A minibinder against the flagellar protein FliT

The target is FliT from a Porticoccaceae bacterium: MTSSDLSVVNRQAQLQQVLALSRTMVEHAGRGEWERIAELEQQRRMDMMQALREPLVEDETGEVRESLQQLMTLNGQLAEIVRSARDESVKQYNTLRDGRKATQAYQQIGTHK

The starting binder has 63 residues: MTKKERKREKKKAEIRLRINNFLPDFSKFLEKLGIPLSEELKEMLEEYYKKTKKDNEEIEKEL

A model of the two together, with the target as the first chain:
């Protein structure tokens, strides 16, 4: 009983840590900090394996389901941000590139090349 | 694209693959250990695997 209760509480804390790491990865993805994402991804794999190394008891299924759903949501957000996002440098570069296209067209008409 | 930009894009694709494979790899790990999951959780993981498999195929084209 008591041992089973402690196991449930410990697992929930471990899953919350995995979620916290995942949220931190989303923040790094927004800044284009790919090395940090890779480091945290490795850490969350280790934490997850430890969290679920023993079978679930029946009354844990709801909590684990909710944690997995949040994790799937965060993973989807993370993968999409990495796929489409540019870090702040890339966003800034694209803005400058659009202005540069206008400048280059002007230069081609009048001065350079 | 420059060599630097190509390396950066390749690194991003590799990260996306690792992110997508986190839960499927974990599901395989549990199977190897013989750790049972409820049918509800198995169905969630299987559906997620199917979705990410399609995404992974697209990512592989970018590499």
């Amino acid at each position: 009983m008591t041992s089973s209760d402690l196991s449930v509480v410990n697992r929930q804390a471990q899953l919350q840590q995995v979620l916290a790491l995942s949220r931190t990865m989303v923040e790094h993805a927004g800044r284009g900090e790919w090395e940090r994402i890779a480091e945290l991804e490795q850490q969350r794999r280790m934490d997850m394996m430890q969290a679920l190394r023993e079978p679930l008891v029946e009354d844990e299924t709801g909590e684990v389901r909710e944690s997995l759903q949040q994790l799937m949501t965060l993973n989807g957000q993370l993968a999409e941000i990495v796929r489409s996002a540019r870090d702040e440098s890339v966003k800034q570069y694209n803005t400058l590139r659009d202005g540069r296209k206008a400048t280059q067209a002007y230069q081609q008409i009048g001065t350079h090349k | 694209m420059t060599k630097k930009e190509r390396k950066r894009e390749k690194k991003k694709a590799e990260i996306r693959l690792r992110i997508n494979n986190f839960l499927p790899d974990f599901s395989k790990f549990l199977e190897k250990l013989g750790i049972p999951l409820s049918e509800e959780l198995k169905e969630m993981l299987e559906e997620y695997y199917k979705k990410t498999k399609k995404d992974n195929e697209e990512i592989e084209k970018e590499l």

The site is largely helical. The binder's first helix runs from target W34 and V82, past L78 and the charged E41 and R45, to a nonpolar patch at M48, M49 and L52. Its second helix lies against target R65, Q69, M72 and N75. All structures and outcomes here are model predictions, untested by experiment. Each design edits the template, meaning the best design so far.

The first design, K to L at position 12 with R to N at position 18, is predicted to bind better. In the first helix, L12 keeps the contact with target W34 and adds V82 and R86. N18 gives up a salt bridge to target E41 but retains the backbone hydrogen bond to R45, and no longer puts a positive charge beside that arginine. Either nonpolar packing or relief of repulsion could help. Both edits enter the template.

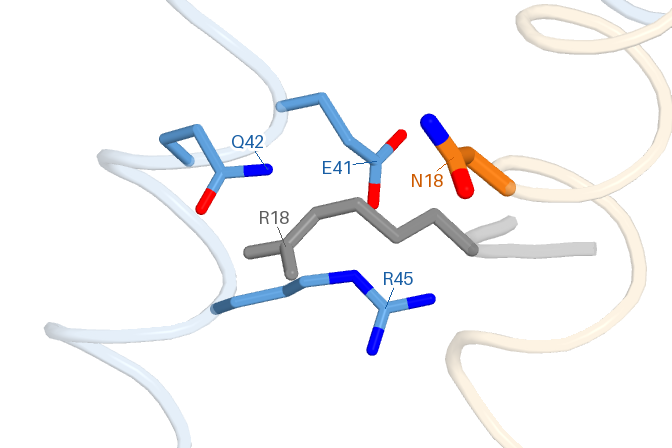
R to N at position 18 near target E41, Q42 and R45, with the old side chain gray, the new orange and the target blue. The close-ups each come from a single predicted structure, whose polar contacts are dashed; the text counts only contacts that most of the models share.

With M to F at position 44 and Y to V at position 48, the modelled interface deteriorates sharply. On the second helix, flexible M44 touches target R65, L68, Q69 and M72, whereas the rigid ring reaches only Q69 and M72. V48 still meets target M72 but cannot make tyrosine's hydrogen bond to N75.

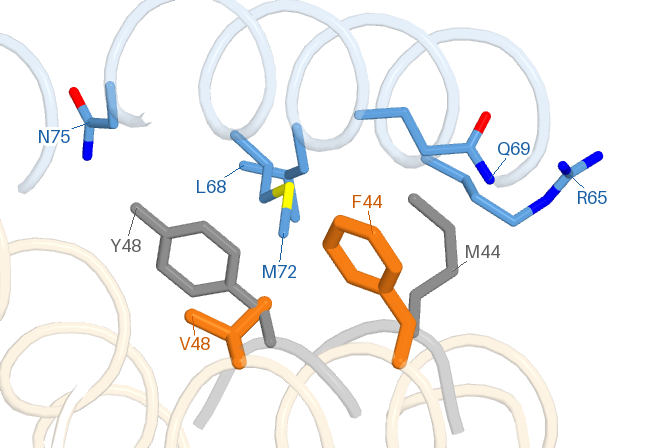
M to F at position 44 and Y to V at position 48, with target M72 and N75.

F to L at position 22 and L to I at position 41 leave predicted binding about the same. L22 loses target V18 and M48 but keeps R44, R45 and L71, while I41 meets target T61 and R65 as leucine does. The template stays.

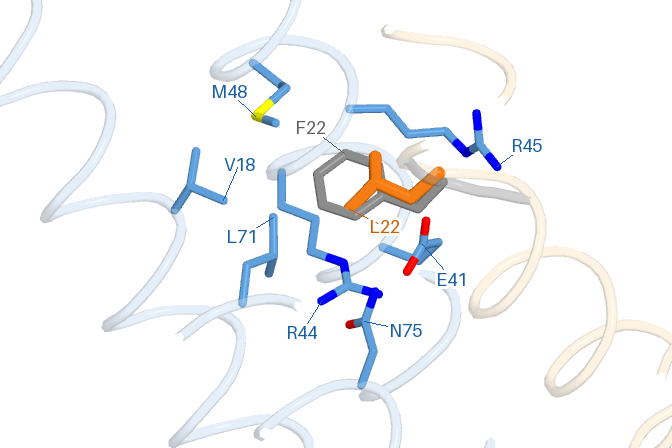
F to L at position 22, with target V18, R44, R45, M48 and L71.

A design with E to W at position 9 and L to Y at position 45 is predicted to bind far worse. W9 trades a salt bridge with target R86 for added contact with V90. Position 45 only grazes target M72 either way, but binder E40 loses its salt bridge to target R65, so the larger ring may disturb the second helix.

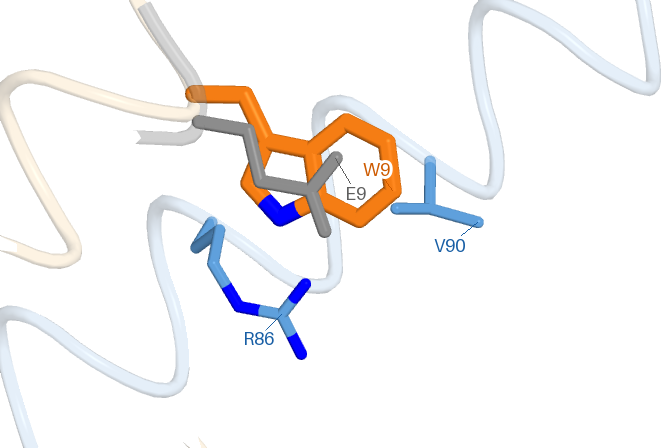
E to W at position 9, with target R86 and V90.

I to P at position 19 with E to L at position 62 is much less likely to bind, by the model, which finds no reliable placement for the binder. Template I19 rests against target N75, L78 and A79, and proline, lacking an amide hydrogen, probably disrupts the helix there. Leucine also cannot replace the salt bridge from binder E62 to target R86.

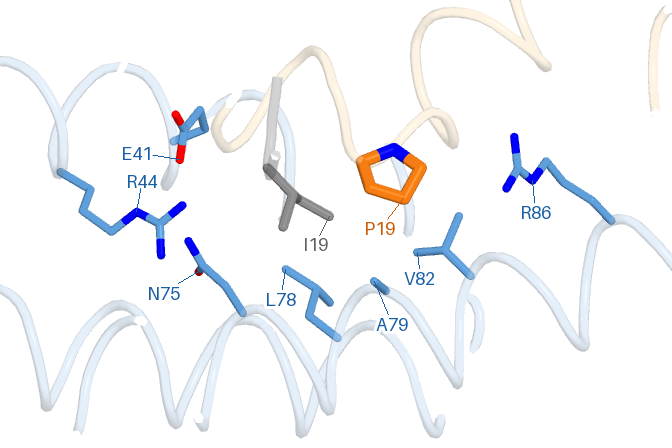
I to P at position 19, with target N75, L78 and A79.

After E to F at position 5 and D to E at position 25, the modelled interface is about as good as before. F5 adds target V90 to its contact with Y93, although binder M1 leaves Y93. E25 preserves the salt bridge to target R45. Neither edit is kept.

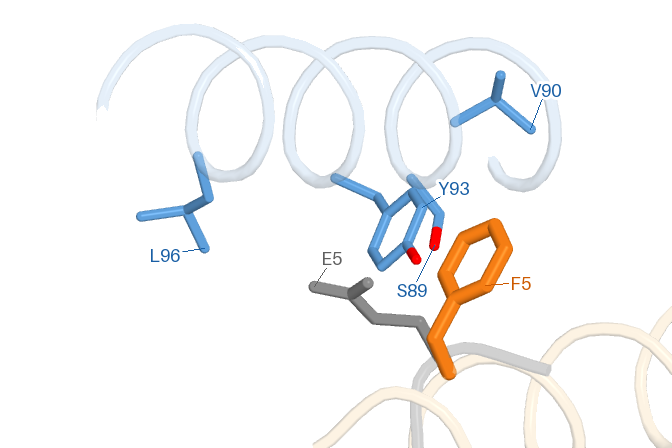
E to F at position 5, with target V90 and Y93.

L to R at position 37 and Y to F at position 48 make predicted binding far worse. In the binder's loop, L37 only brushes target L56, and arginine finds no stable partner. F48 still lies on target M72 but lacks the hydroxyl that bonds to N75, a plausible cost even with the ring preserved.

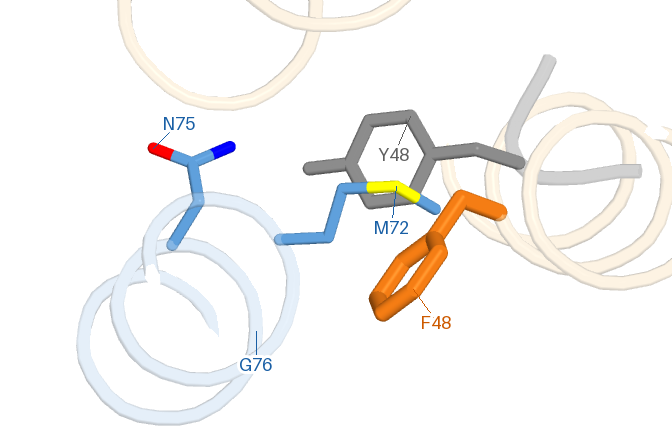
Y to F at position 48, with target M72 and N75.

With R to H at position 8 and F to L at position 26, the modelled interface improves. Position 8 hardly reaches target W34 and S89 with either residue. L26 keeps target M48 and M49 and exchanges R45 for L52, so leucine may fit this nonpolar patch more comfortably, though its effect is not isolated. This design becomes the template.

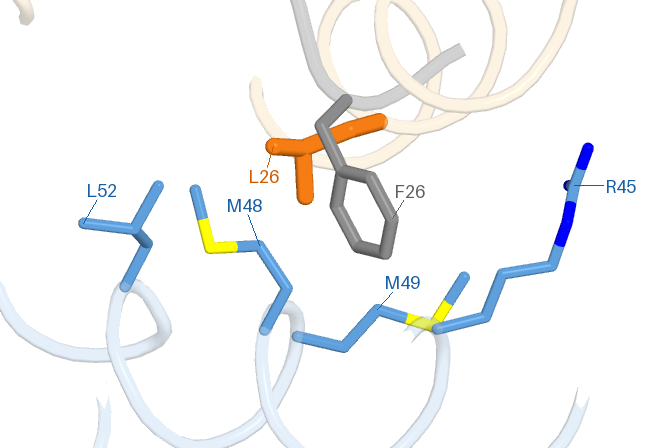
F to L at position 26, with target R45, M48, M49 and L52.

The design with E to Y at position 9 and N to W at position 21 is predicted to bind worse. Y9 replaces the salt bridge to target R86 with a hydrogen bond, and binder R16 now sits near that like charge. W21, like asparagine, scarcely meets target R45, so its bulk adds little packing.

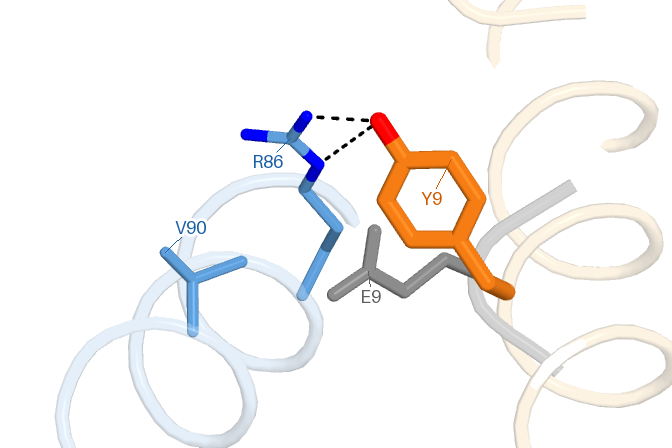
E to Y at position 9, with target R86 and V90.

R to K at position 16 with Y to I at position 48 makes the modelled interface deteriorate greatly. K16 keeps target V82 and R83 and adds A79, though binder L12 and I15 lose V82. I48 retains target M72 without bonding to N75, again suggesting that nonpolar contact alone is insufficient here.

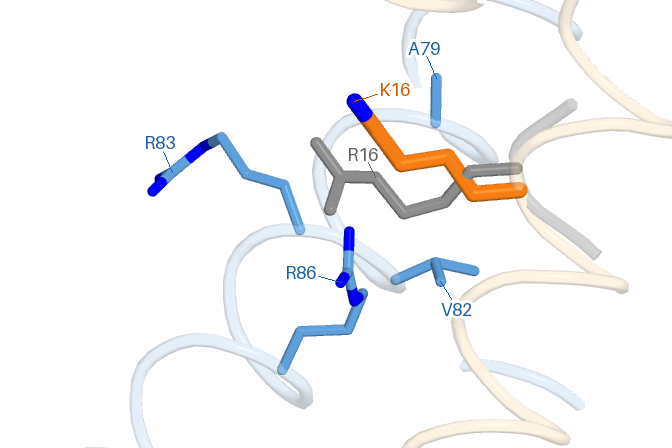
R to K at position 16, with target A79, V82 and R83.

For D to W at position 25 and Y to L at position 48, predicted binding is far worse. W25 spreads over target R45, M48 and M49 at the expense of the salt bridge to R45. L48 loses the bond to target N75 and nearly leaves M72, and the binder shifts on the target.

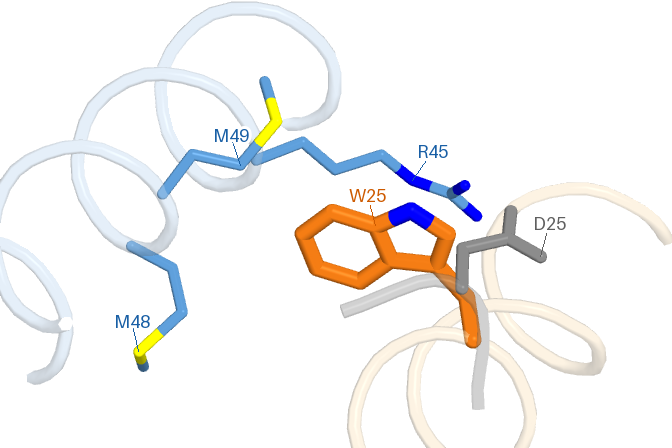
D to W at position 25, with target R45, M48 and M49.

L to I at position 30 and S to P at position 38 produce little change in predicted binding. I30 sits on target L52 as leucine does. P38, in a loop where proline is more easily accommodated, settles against target L56 and T61 without evident benefit. The template is retained.

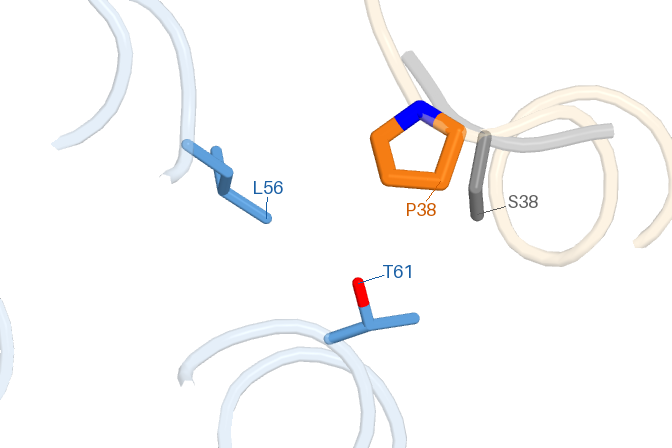
S to P at position 38, with target L56 and T61.

With L to W at position 23 and E to Q at position 40, the binder is much less likely to bind, by the model. W23 extends from target M72 to L68 and L71, but binder Y48 loses its hydrogen bond to target N75, perhaps through crowding. Neutral Q40 loses both the salt bridge and the packing with target R65.

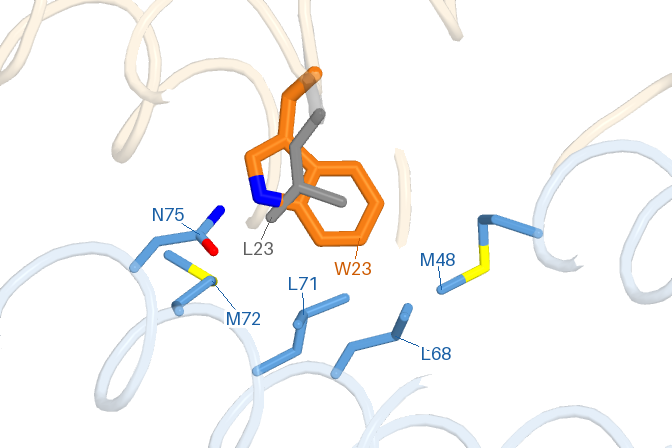
L to W at position 23, with target L68, L71, M72 and N75.

E to M at position 5 and F to V at position 22 leave the modelled interface about level with the template, which stays. M5 touches target V90 as well as Y93. V22 reaches only target R45 and M48, while binder L23 picks up target L71, possibly compensating.

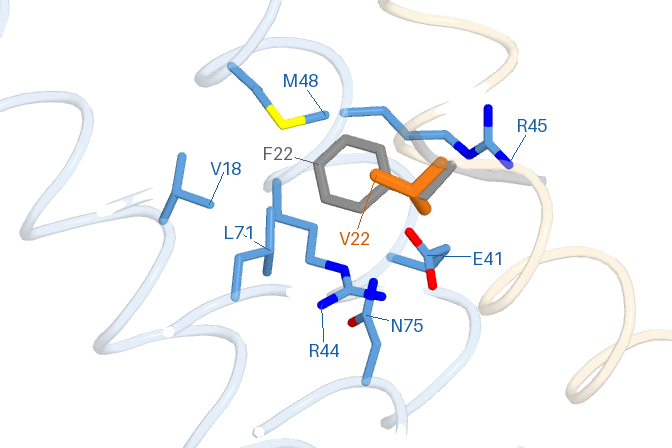
F to V at position 22, with target V18, R44, R45, M48 and L71.

Predicted binding also holds steady with F to L at position 22 and M to L at position 44, and neither is adopted. L22 keeps only target R44 and R45, and binder L23 again covers target L71. L44 lets go of target R65 but holds L68, Q69 and M72, including the L68 contact that phenylalanine misses.

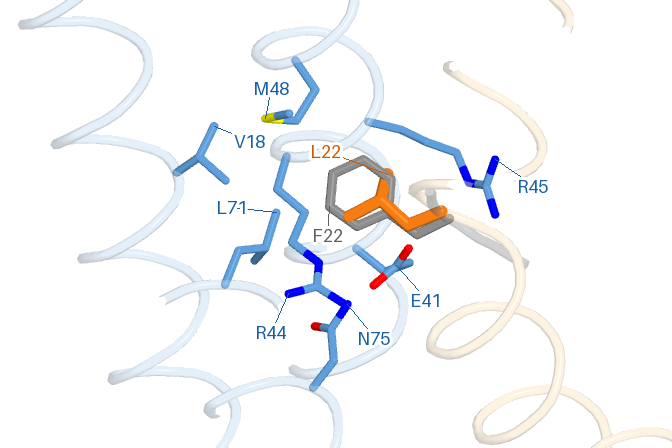
F to L at position 22, with target R44, R45 and L71.

M to V at position 1 with R to L at position 16 is predicted to bind worse. V1 touches target Y93 and R97 but loses the backbone hydrogen bond to Y93. L16 adds target A79, as lysine does, and binder L12 again loses target V82. The contacts do not single out a cause.

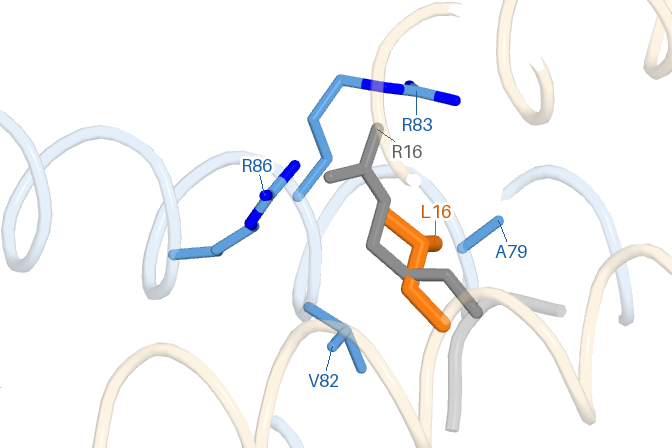
R to L at position 16, with target A79, V82 and R83.

With E to D at position 9 and L to H at position 45, the modelled interface deteriorates steeply. D9 preserves the salt bridge to target R86, and H45 remains marginal to target M72. However, binder E40 and L41 lose packing against target R65 and T61, respectively. As with tyrosine, a polar ring at position 45 may unsettle the second helix.

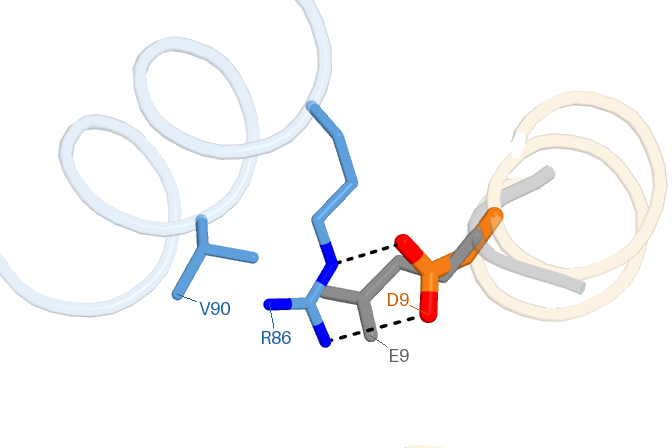
E to D at position 9, with target R86 and V90.

L to D at position 23 and F to L at position 29 make the binder far less likely to bind, by the model, and no dependable arrangement emerges. In the template, L23 lies on target M72 and F29 on target M49. Placing a carboxylate in such nonpolar surroundings is probably costly, though the smaller residue at position 29 may contribute.

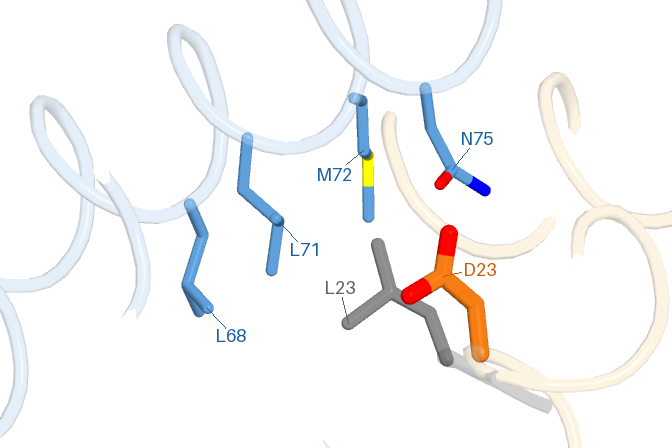
L to D at position 23, with target L68, L71 and M72.

L to K at position 12 with M to L at position 44 is predicted to bind about as well as the template, which stays. K12 keeps target W34, V82 and R86 and adds a hydrogen bond to S89, while binder E9 loses its salt bridge to R86. L44 again drops only target R65. Since restoring lysine shows no clear cost, the first design's gain may owe more to N18.

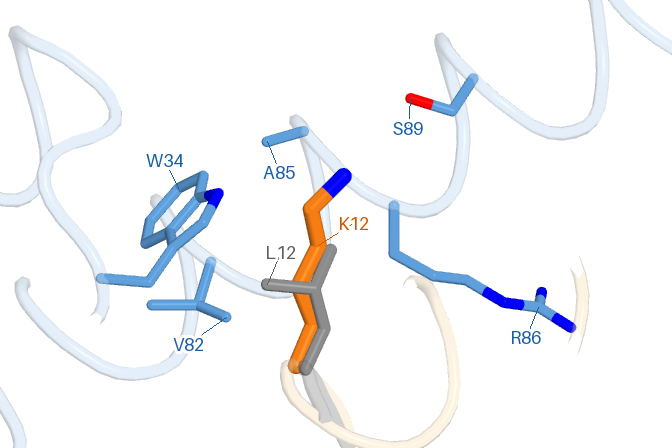
L to K at position 12, with target W34, V82, R86 and S89.

The best design carries H8, L12, N18 and L26. It is predicted to bind far better than the start, with a confidently modelled interface: MTKKERKHEKKLAEIRLNINNFLPDLSKFLEKLGIPLSEELKEMLEEYYKKTKKDNEEIEKEL

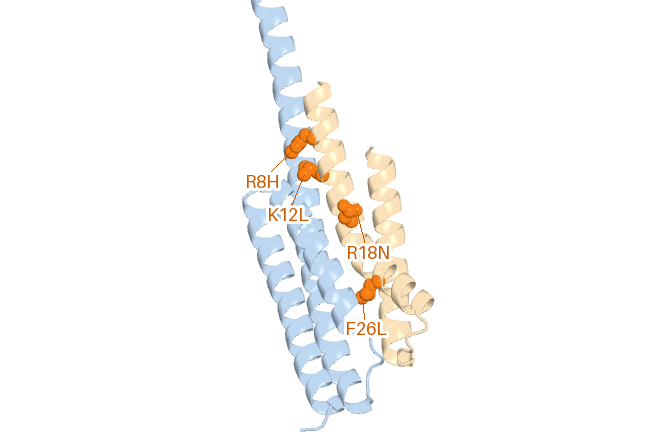
The final complex, with the target pale blue, the binder pale orange and side chains that differ from the start as orange spheres.

The predictions favor a nonpolar first-helix face, with binder I15 on target W34 and V82, I19 on L78 and A79, L23 on M72, and L26, F29 and L30 across M48, M49 and L52. Neutral asparagine appears to suit position 18, beside target R45. Position 12 accepts leucine or lysine, position 22 tolerates smaller nonpolar residues, and position 5 is permissive.

On the second helix, they favor tyrosine at position 48, packing on target M72 and bonding to N75; every design that replaces it fares far worse. Methionine or leucine suits position 44, and leucine position 45. The target's arginines R45, R65 and R86 are met by acids at binder positions 25, 40, 9 and 62, although the salt bridge from position 9 can be lost without clear harm.

Because edits come in pairs, individual blame remains an inference. The predictions nevertheless argue against proline at position 19, charge or great bulk at position 23, rings at positions 44 and 45, and extra packing gained at the expense of the bond to target N75.